Q: The target is a bacterial VRR-NUC domain-containing protein, with this sequence: MASQKHQFIVGLVIKKIRQAGYEITAVDGKYPGLLGDKLPTPPTVLRHRPDVVGINEAGQVCIGEAKTEEDAFSKRTIEQIDDFSMLELNGFLCELTIGVPADIKTAFVSLLRSYGFISRKNINVFYVPSEIISDKTTKF

The starting minibinder is: SERVREIVEEIRRRGPGGYITADEFLDILREYGVPEELVDRFRKFFEKMDFDNENGRYDLDDLVTVFLFYFELQQ

Backbone model:
């Protein structure tokens, strides 16, 4: 089950991927205000199920992942980054877009560096400020 | 809720070219009774988040998406 924080970051990943020229073809979860209700769940790719999959007009695939503080530094995360950033389809490396909380940026950059991922130009990371993704809920 | 819907409609009305400034967005929130604490959280979020903008004007869909996701529309 995805947390609200994870779902929020997935929504932003979807927006980033669409802004980069991809059409979303699969998503893990429901995003009716953003995508409607007809998209399938992504299949397992190599070892892991992506959060988001898109394709552009050239046939290049983009994979999207949302991370939270609880899972960003896991073995699963390292495997996902390696698997998805090395996947080739139609003569292209897939693009990998990752949304990560800004509060852990320094540690996450260190992770990418320590595993040699920082040199992979097809890995795109953006950082989500905590002001909206905090645990506090304000109703009005 | 009804107020959330009204705010979304007003955001879209005030951005006839599909863009508005962060200040205009925040003013709409204040006009519709959004607590200043939450308005301030949205302000800080947009100051730090790297959304595409044109001279300080933001895409309405980005602003509406962030607003709706905050308010449990998916639960």
């Amino acid at each position: 089950m995805a947390s609200q924080k994870h779902q929020f970051i997935v929504g932003l990943v979807i927006k980033k991927i669409r802004q980069a020229g991809y059409e979303i073809t699969a998503v893990d979860g429901k995003y009716p205000g953003l995508l409607g209700d007809k998209l399938p769940t992504p299949p397992t790719v190599l070892r892991h199920r992506p959060d988001v999959v898109g394709i552009n007009e050239a046939g290049q695939v983009c994979i999207g992942e949302a991370k939270t503080e609880e899972d960003a530094f896991s073995k699963r995360t390292i495997e996902q980054i390696d698997d998805f950033s090395m996947l080739e389809l139609n003569g292209f490396l897939c693009e990998l877009t990752i949304g990560v909380p800004a509060d852990i940026k320094t540690a996450f950059v260190s992770l990418l560096r320590s595993y040699g991922f920082i040199s992979r130009k097809n890995i795109n990371v953006f950082y989500v400020p905590s002001e909206i993704i905090s645990d506090k809920t304000t109703k009005f | 809720s009804e107020r959330v819907r009204e705010i979304v409609e007003e955001i879209r009305r005030r951005g006839p070219g599909g863009y508005i400034t962060a200040d205009e967005f925040l003013d709409i929130l204040r006009e519709y009774g959004v607590p200043e604490e939450l308005v301030d959280r949205f302000r800080k979020f947009f100051e730090k988040m790297d959304f595409d903008n044109e001279n300080g004007r933001y895409d309405l869909d980005d602003l509406v998406t962030v607003f709706l996701f905050y308010f449990e529309l998916q639960q």

A: All structures and binding effects here are computed predictions, not experimental findings.

Q: The first step makes the binder replacements V34I, in a loop, and Y70W and E72D, in helix 4. What happens?

A: The variant is a poorer predicted binder. Neither it nor the start has a reliable pose, so contacts cannot explain why. The start remains the template for further replacements.

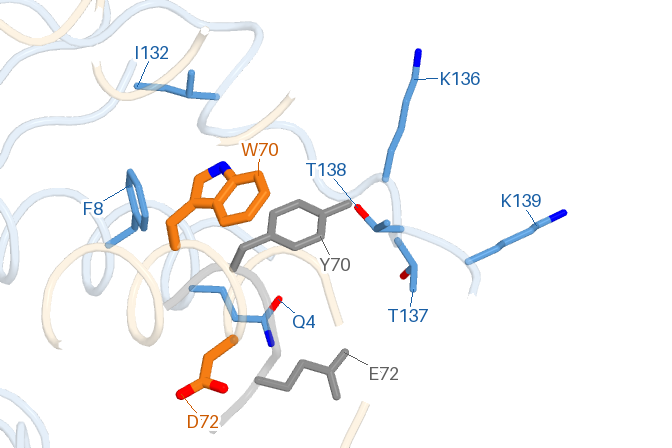
Y70W and E72D with target Phe8 and Ile132; close-ups show old side chains gray, new ones orange and target residues blue. These views use one predicted model apiece and draw its polar contacts as dashes; only those that persist from model to model count as bonds in the text.

Q: What about F69I, in helix 4?

A: Computed binding goes up sharply. A credible pose emerges, with Ile69 against target Phe8, Gly11, Leu12 and Leu34. The smaller, branched side chain probably fits a hydrophobic patch too tight for an aromatic ring. This becomes the template.

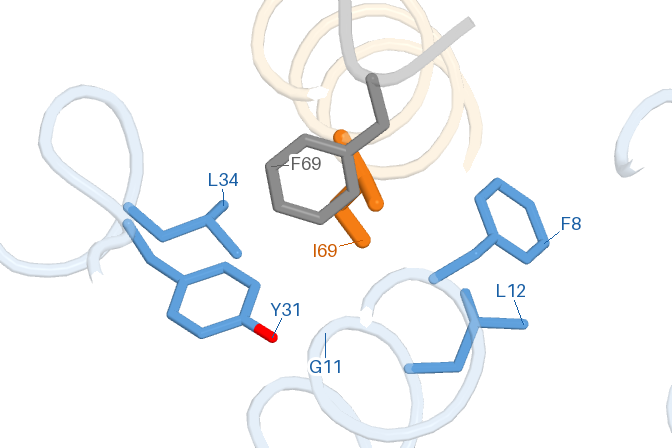
F69I with target Phe8, Gly11, Leu12 and Leu34.

Q: And D61Q, V66G and L73F, all in helix 4?

A: They are strongly disfavored by the calculation, and the pose becomes uncertain. Leu73 lay against target Gln7 and Phe8, while Asp61 and Val66 only grazed the target. A bulkier residue 73 or a helix-loosening glycine could be responsible. The template stays.

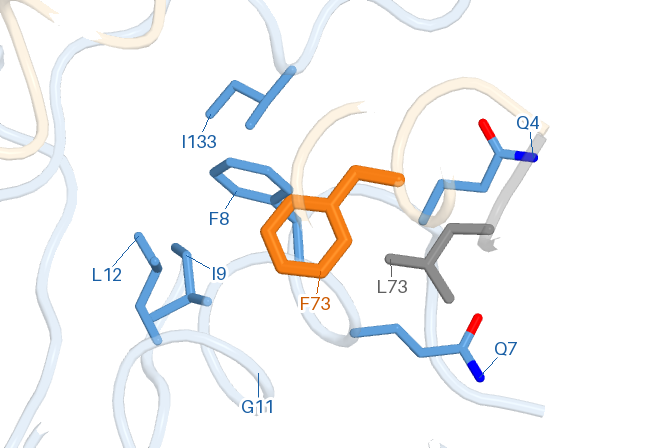
L73F overlaid on the template's pose, with target Gln7 and Phe8.

Q: What comes of S1N, at the binder's N-terminus, with Y70W and E72D?

A: This set is predicted to be helpful and is carried forward. Position 70 trades target Ile132 for Phe140, which suits a broad indole ring. Asp72 keeps the contacts with target Pro32 and the Gly33 backbone, adding packing on Tyr31 and a hydrogen bond to the Leu34 backbone. Residue 1 stays off the interface. Y70W and E72D also appeared in the first step, so their value may depend on Ile69, though their companion replacement differs too.

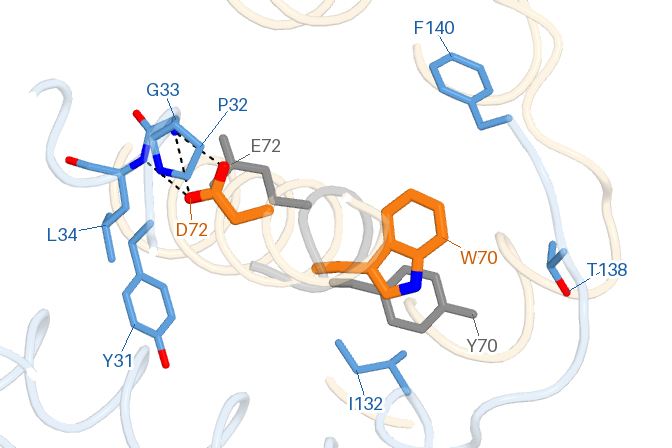
E72D and Y70W with target Tyr31, Pro32, Leu34 and Phe140.

Q: How do G33S in a loop, F45Y in helix 3 and D62K in helix 4 fare?

A: Computed binding drops steeply, so the template stands. Lys62 loses the aspartate's salt bridge to target Lys15 and hydrogen bond to Gln19, as a charge reversal would suggest. Tyr45 keeps target Pro129 and Ile132 but loses Phe8. Binder residue 33 had little contact to lose.

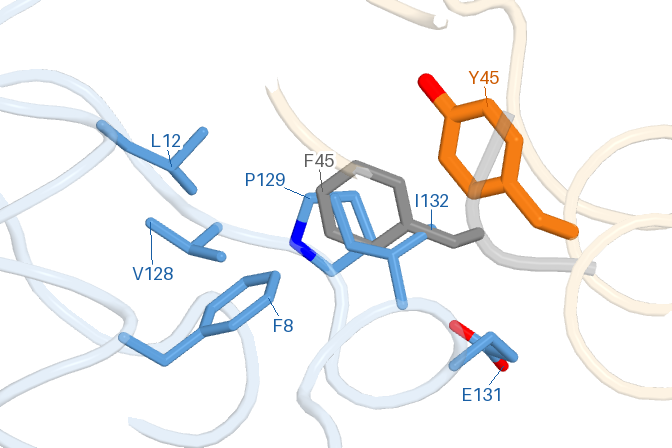
F45Y with target Phe8, Pro129 and Ile132.

Q: What about E37S, R41Q and F45I, along helix 3?

A: The result is a much poorer predicted binder and is set aside. Of the phenylalanine's target partners, Phe8, Pro129 and Ile132, Ile45 retains only Ile132, perhaps for lack of reach. Gln41 merely brushes Ile132, where arginine packed, and binder residue 37 remains peripheral.

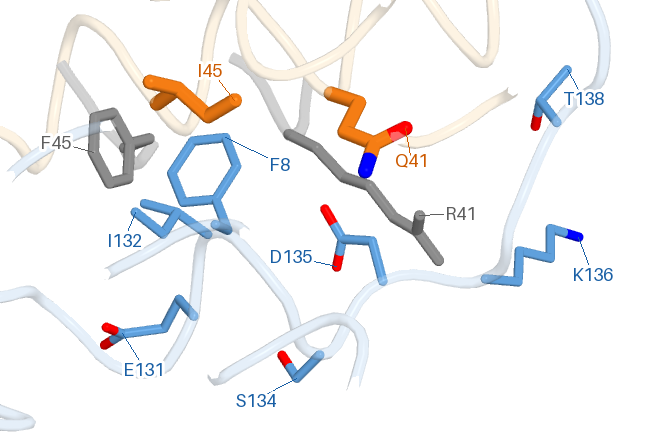
R41Q and F45I with target Phe8 and Ile132.

Q: Suppose the step combines G33W, R41M and F45Y?

A: That is expected to be a far weaker binder, leaving the template unchanged. Met41 leaves target Ile132, Tyr45 loses target Phe8 and Pro129, and Trp33, despite its size, only skims target Phe140. Thinner packing along helix 3 is a plausible cause.

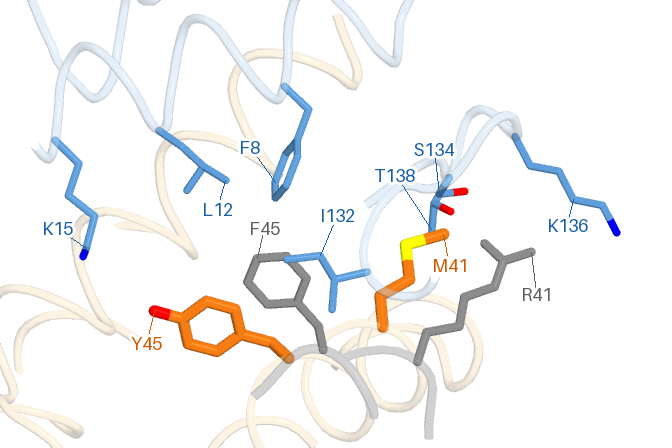
R41M and F45Y with target Phe8 and Ile132.

Q: And R41K, with T65A and L73T in helix 4?

A: The calculation favors this variant, which becomes the template. Lys41 moves from target Ile132 to the acidic Glu131 and Asp135, forming a salt bridge with Asp135. Ala65 keeps the contact with target Lys15. Thr73 gives up a backbone hydrogen bond to target Gln4 but adds Tyr31 to its packing on Gln7 and Phe8. Binder Trp70 also gains packing and a hydrogen bond at target Ile132. No single replacement can take the credit.

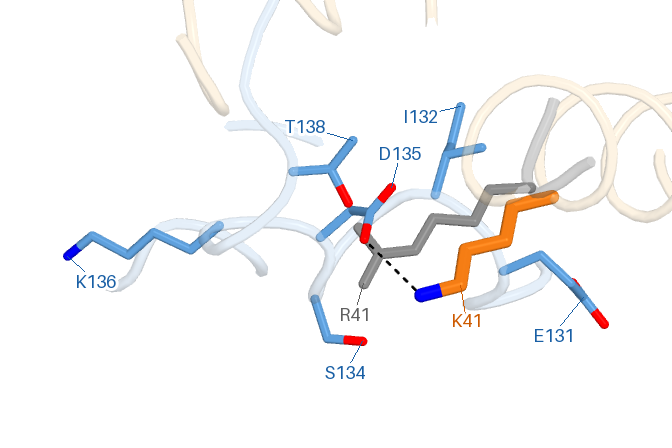
R41K with target Glu131, Ile132 and Asp135.

Q: What do V66W, I69K and W70L do in helix 4?

A: They are predicted to be very harmful, and no dependable pose remains. Lysine brings charge to the hydrophobic site Ile69 filled, while leucine cannot make Trp70's hydrogen bond to the target Ile132 backbone. Trp66 may also crowd the interface. The template is retained.

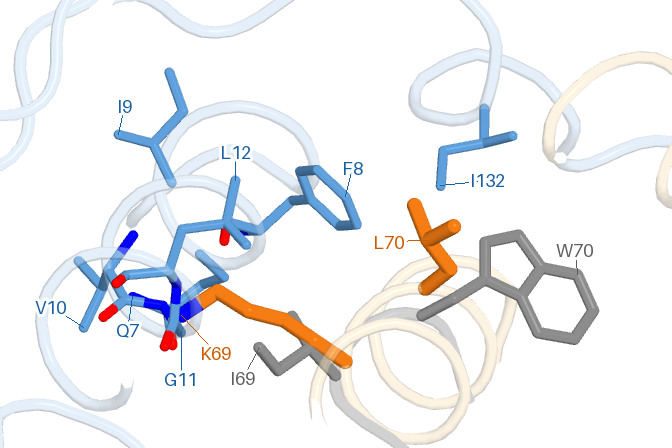
I69K and W70L overlaid on the template's pose, with target Phe8, Leu12 and Ile132.

Q: What about K41A and F45Y, with M49R in the following loop?

A: Computed binding falls a long way, and the set is dropped. Ala41 touches target Ile132 but forfeits the Asp135 salt bridge. Tyr45 exchanges target Phe8 for Leu12. Arg49 abandons methionine's packing on target Phe126 and Pro129 and sits near Lys15, where like charges probably repel.

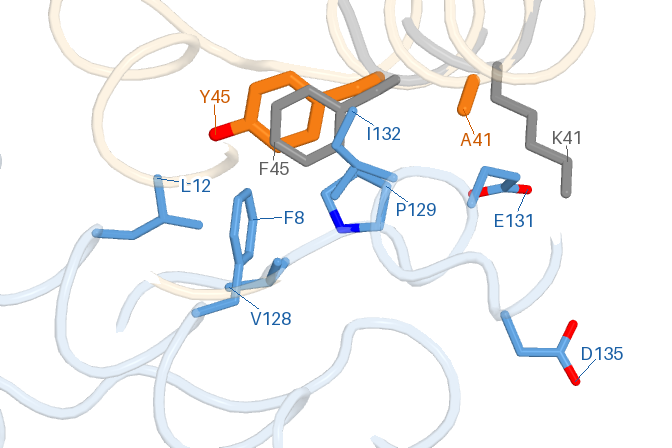
F45Y and K41A with target Phe8, Leu12 and Asp135.

Q: How does the loop replacement V34I fare alone?

A: It is predicted to be harmless, with essentially no change. Either side chain rests on target Phe140, so the extra carbon seems to add little. Binder Trp70 loses its hydrogen bond without evident cost. The template keeps Val34.

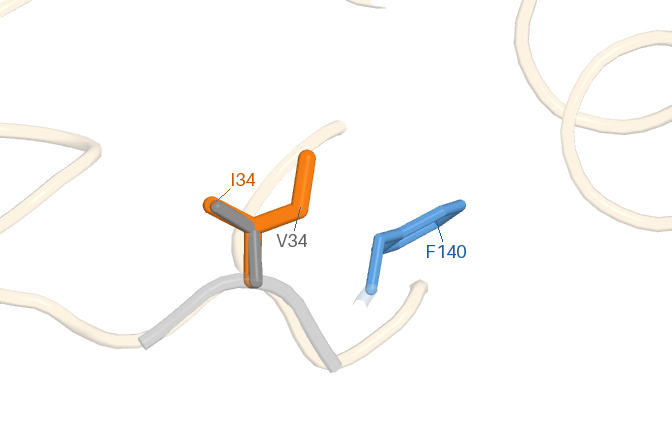
V34I with target Phe140.

Q: And L38R in helix 3, with D62E and W70F?

A: The calculation heavily disfavors them, and the binder's placement becomes unreliable. Leu38 packed on target Thr138, Asp62 paired with target Lys15, and Trp70 covered target Ile132 and Phe140. Added charge, a longer acid or a smaller ring could each disturb that fit. The template stays.

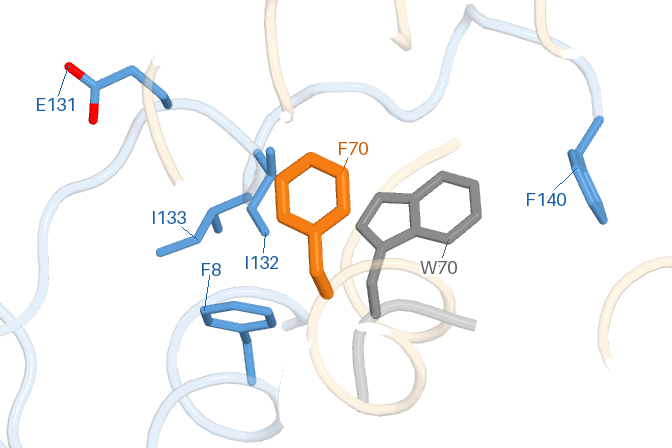
W70F overlaid on the template's pose, with target Ile132 and Phe140.

Q: What follows from E37Y, K41M and I69Y?

A: A far weaker binder is expected, with no trustworthy pose, so none is kept. Tyr37 removes a negative charge near target Asp135, but Met41 cannot form the salt bridge there. Tyr69 returns an aromatic ring to the site beside target Gly11, probably overfilling it.

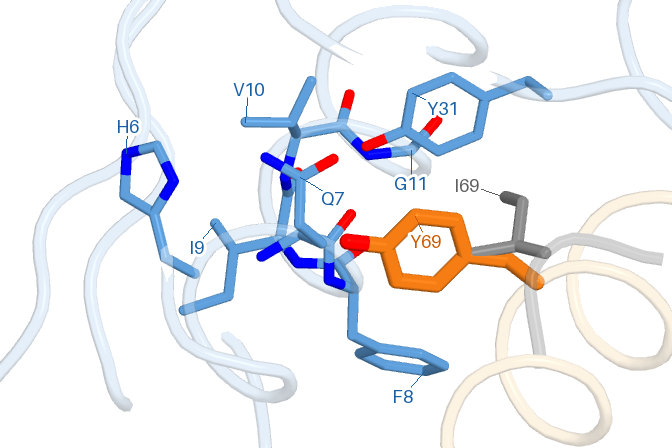
I69Y overlaid on the template's pose, with target Phe8 and Gly11.

Q: What about F45K and K48R in helix 3, with D72P?

A: Computed binding goes down greatly, the pose is unresolved, and the template stands. Lys45 puts charge where phenylalanine met hydrophobic target residues. Proline may distort helix 4 and lacks Asp72's carboxylate for hydrogen bonding to the target backbone. Arg48 could in principle preserve lysine's salt bridge to target Glu131.

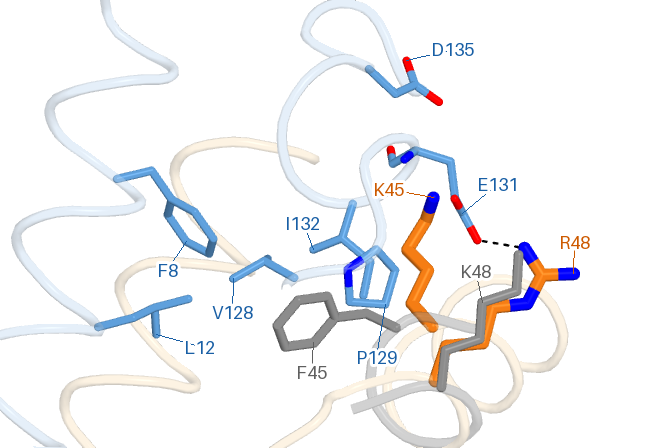
F45K and K48R with target Phe8, Pro129 and Glu131.

Q: What does F45A do by itself?

A: It is predicted to be severely harmful. Alanine loses target Phe8 and Pro129 and scarcely reaches Ile132, while binder Phe42 also loses Ile132. This isolated replacement suggests that the ring anchors helix 3. The template keeps Phe45.

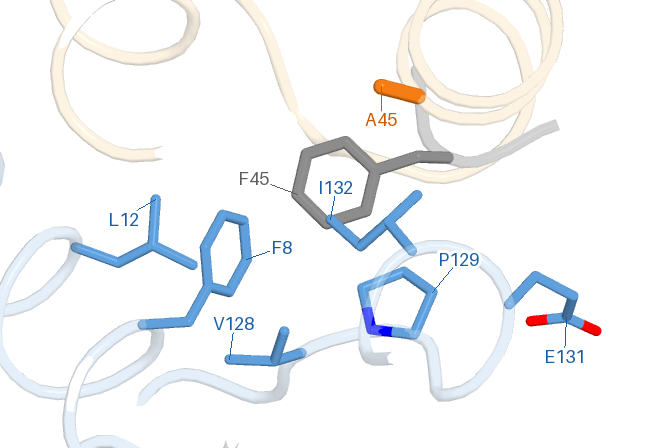
F45A with target Phe8, Pro129 and Ile132.

Q: And I69F alone?

A: The reversion is a much poorer predicted binder. Isoleucine's packing on target Phe8, Gly11, Leu12 and Leu34 gives way to an uncertain pose. Even with the other adopted replacements, the ring apparently does not fit, so Ile69 stays.

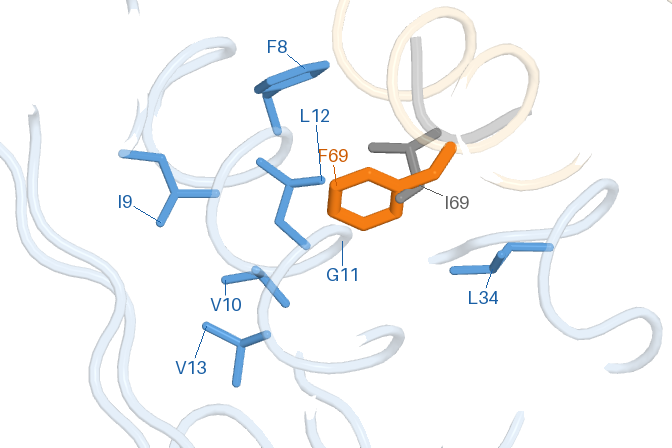
I69F overlaid on the template's pose, with target Phe8, Gly11 and Leu34.

Q: How about P35T in a loop, with K48I and V66L?

A: This combination is disfavored by the calculation and is not adopted. Leu66 packs on target Gly11, Leu12 and Leu34, more than valine managed, but the pose shifts. Ile48 loses the salt bridge to target Glu131, Thr35 leaves target Thr138, and binder Asp62 loses its hydrogen bond to target Gln19. These losses may outweigh the new packing.

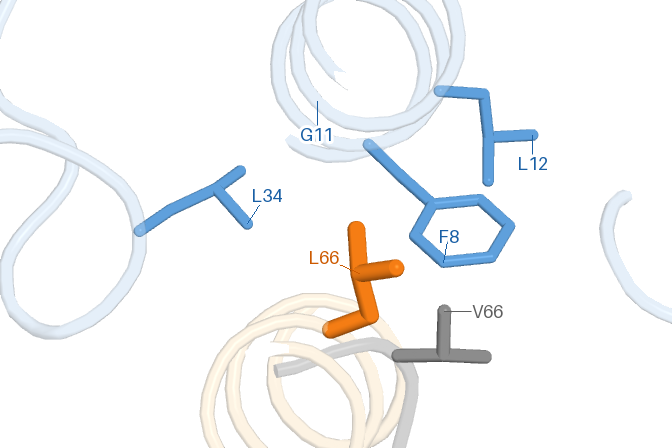
V66L with target Gly11, Leu12 and Leu34, the old binder overlaid on the new pose.

Q: What happens with T73G, in helix 4?

A: Computed binding goes down markedly. Glycine makes a backbone hydrogen bond to target Gln4 but loses threonine's packing on Gln7, Phe8 and Tyr31. Side-chain contact seems to matter here, and glycine may also loosen the helix. The template keeps Thr73.

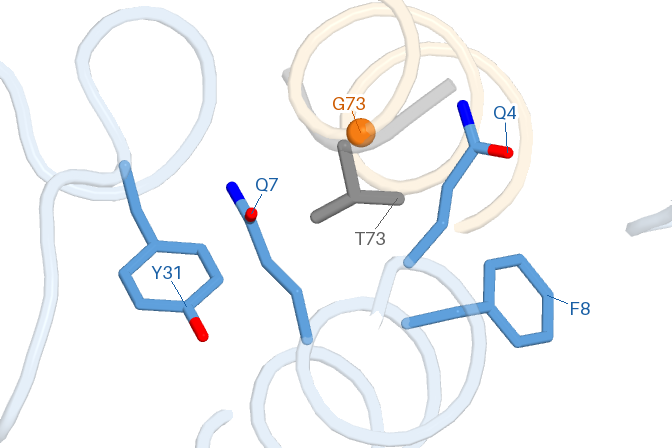
T73G with target Gln4, Gln7, Phe8 and Tyr31.

Q: And the loop replacement M49K?

A: The variant is expected to be a much weaker binder. Methionine lay against target Phe126 and Pro129, whereas lysine finds no lasting contact. As with arginine earlier, a charged tip seems ill suited to this nonpolar surface. Met49 stays.

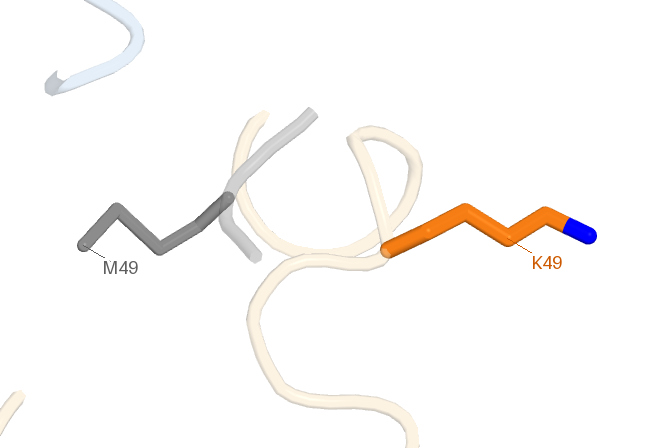
M49K, with the old binder overlaid on the new pose and no target residue close enough to be drawn.

Q: Which design comes out best?

A: The template carrying S1N, R41K, T65A, F69I, Y70W, E72D and L73T, a far better predicted binder than the start, with a confidently modelled interface: NERVREIVEEIRRRGPGGYITADEFLDILREYGVPEELVDKFRKFFEKMDFDNENGRYDLDDLVAVFLIWFDTQQ

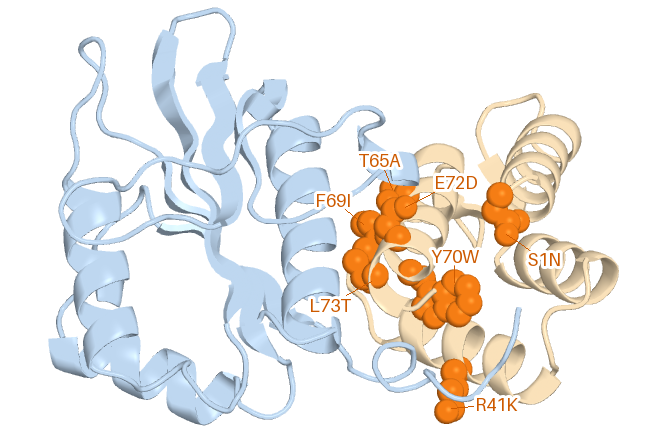
The final complex, target pale blue and binder pale orange, with side chains that differ from the start as orange spheres.

Q: What does this target want from a binder?

A: The predictions favor hydrophobic side chains of the appropriate size. Single replacements support compact Ile69 against target Phe8, Gly11, Leu12 and Leu34; aromatic Phe45 across target Phe8, Pro129 and Ile132; uncharged Met49 on target Phe126 and Pro129; and a side chain such as Thr73 against target Gln7, Phe8 and Tyr31.

With less certainty, because they change only in groups, the predictions favor Trp70 over target Ile132 and Phe140, Asp72 beside the target's Gly33 and Leu34 backbone, and complementary charges: binder Lys41, Lys48 and Asp62 facing target Asp135, Glu131 and Lys15, respectively.

They argue against an aromatic ring at binder position 69, stripping the side chain from 45 or 73, and positive charge at 49. Combined replacements also caution against lysine at 45, 62 or 69 and tyrosine at 45.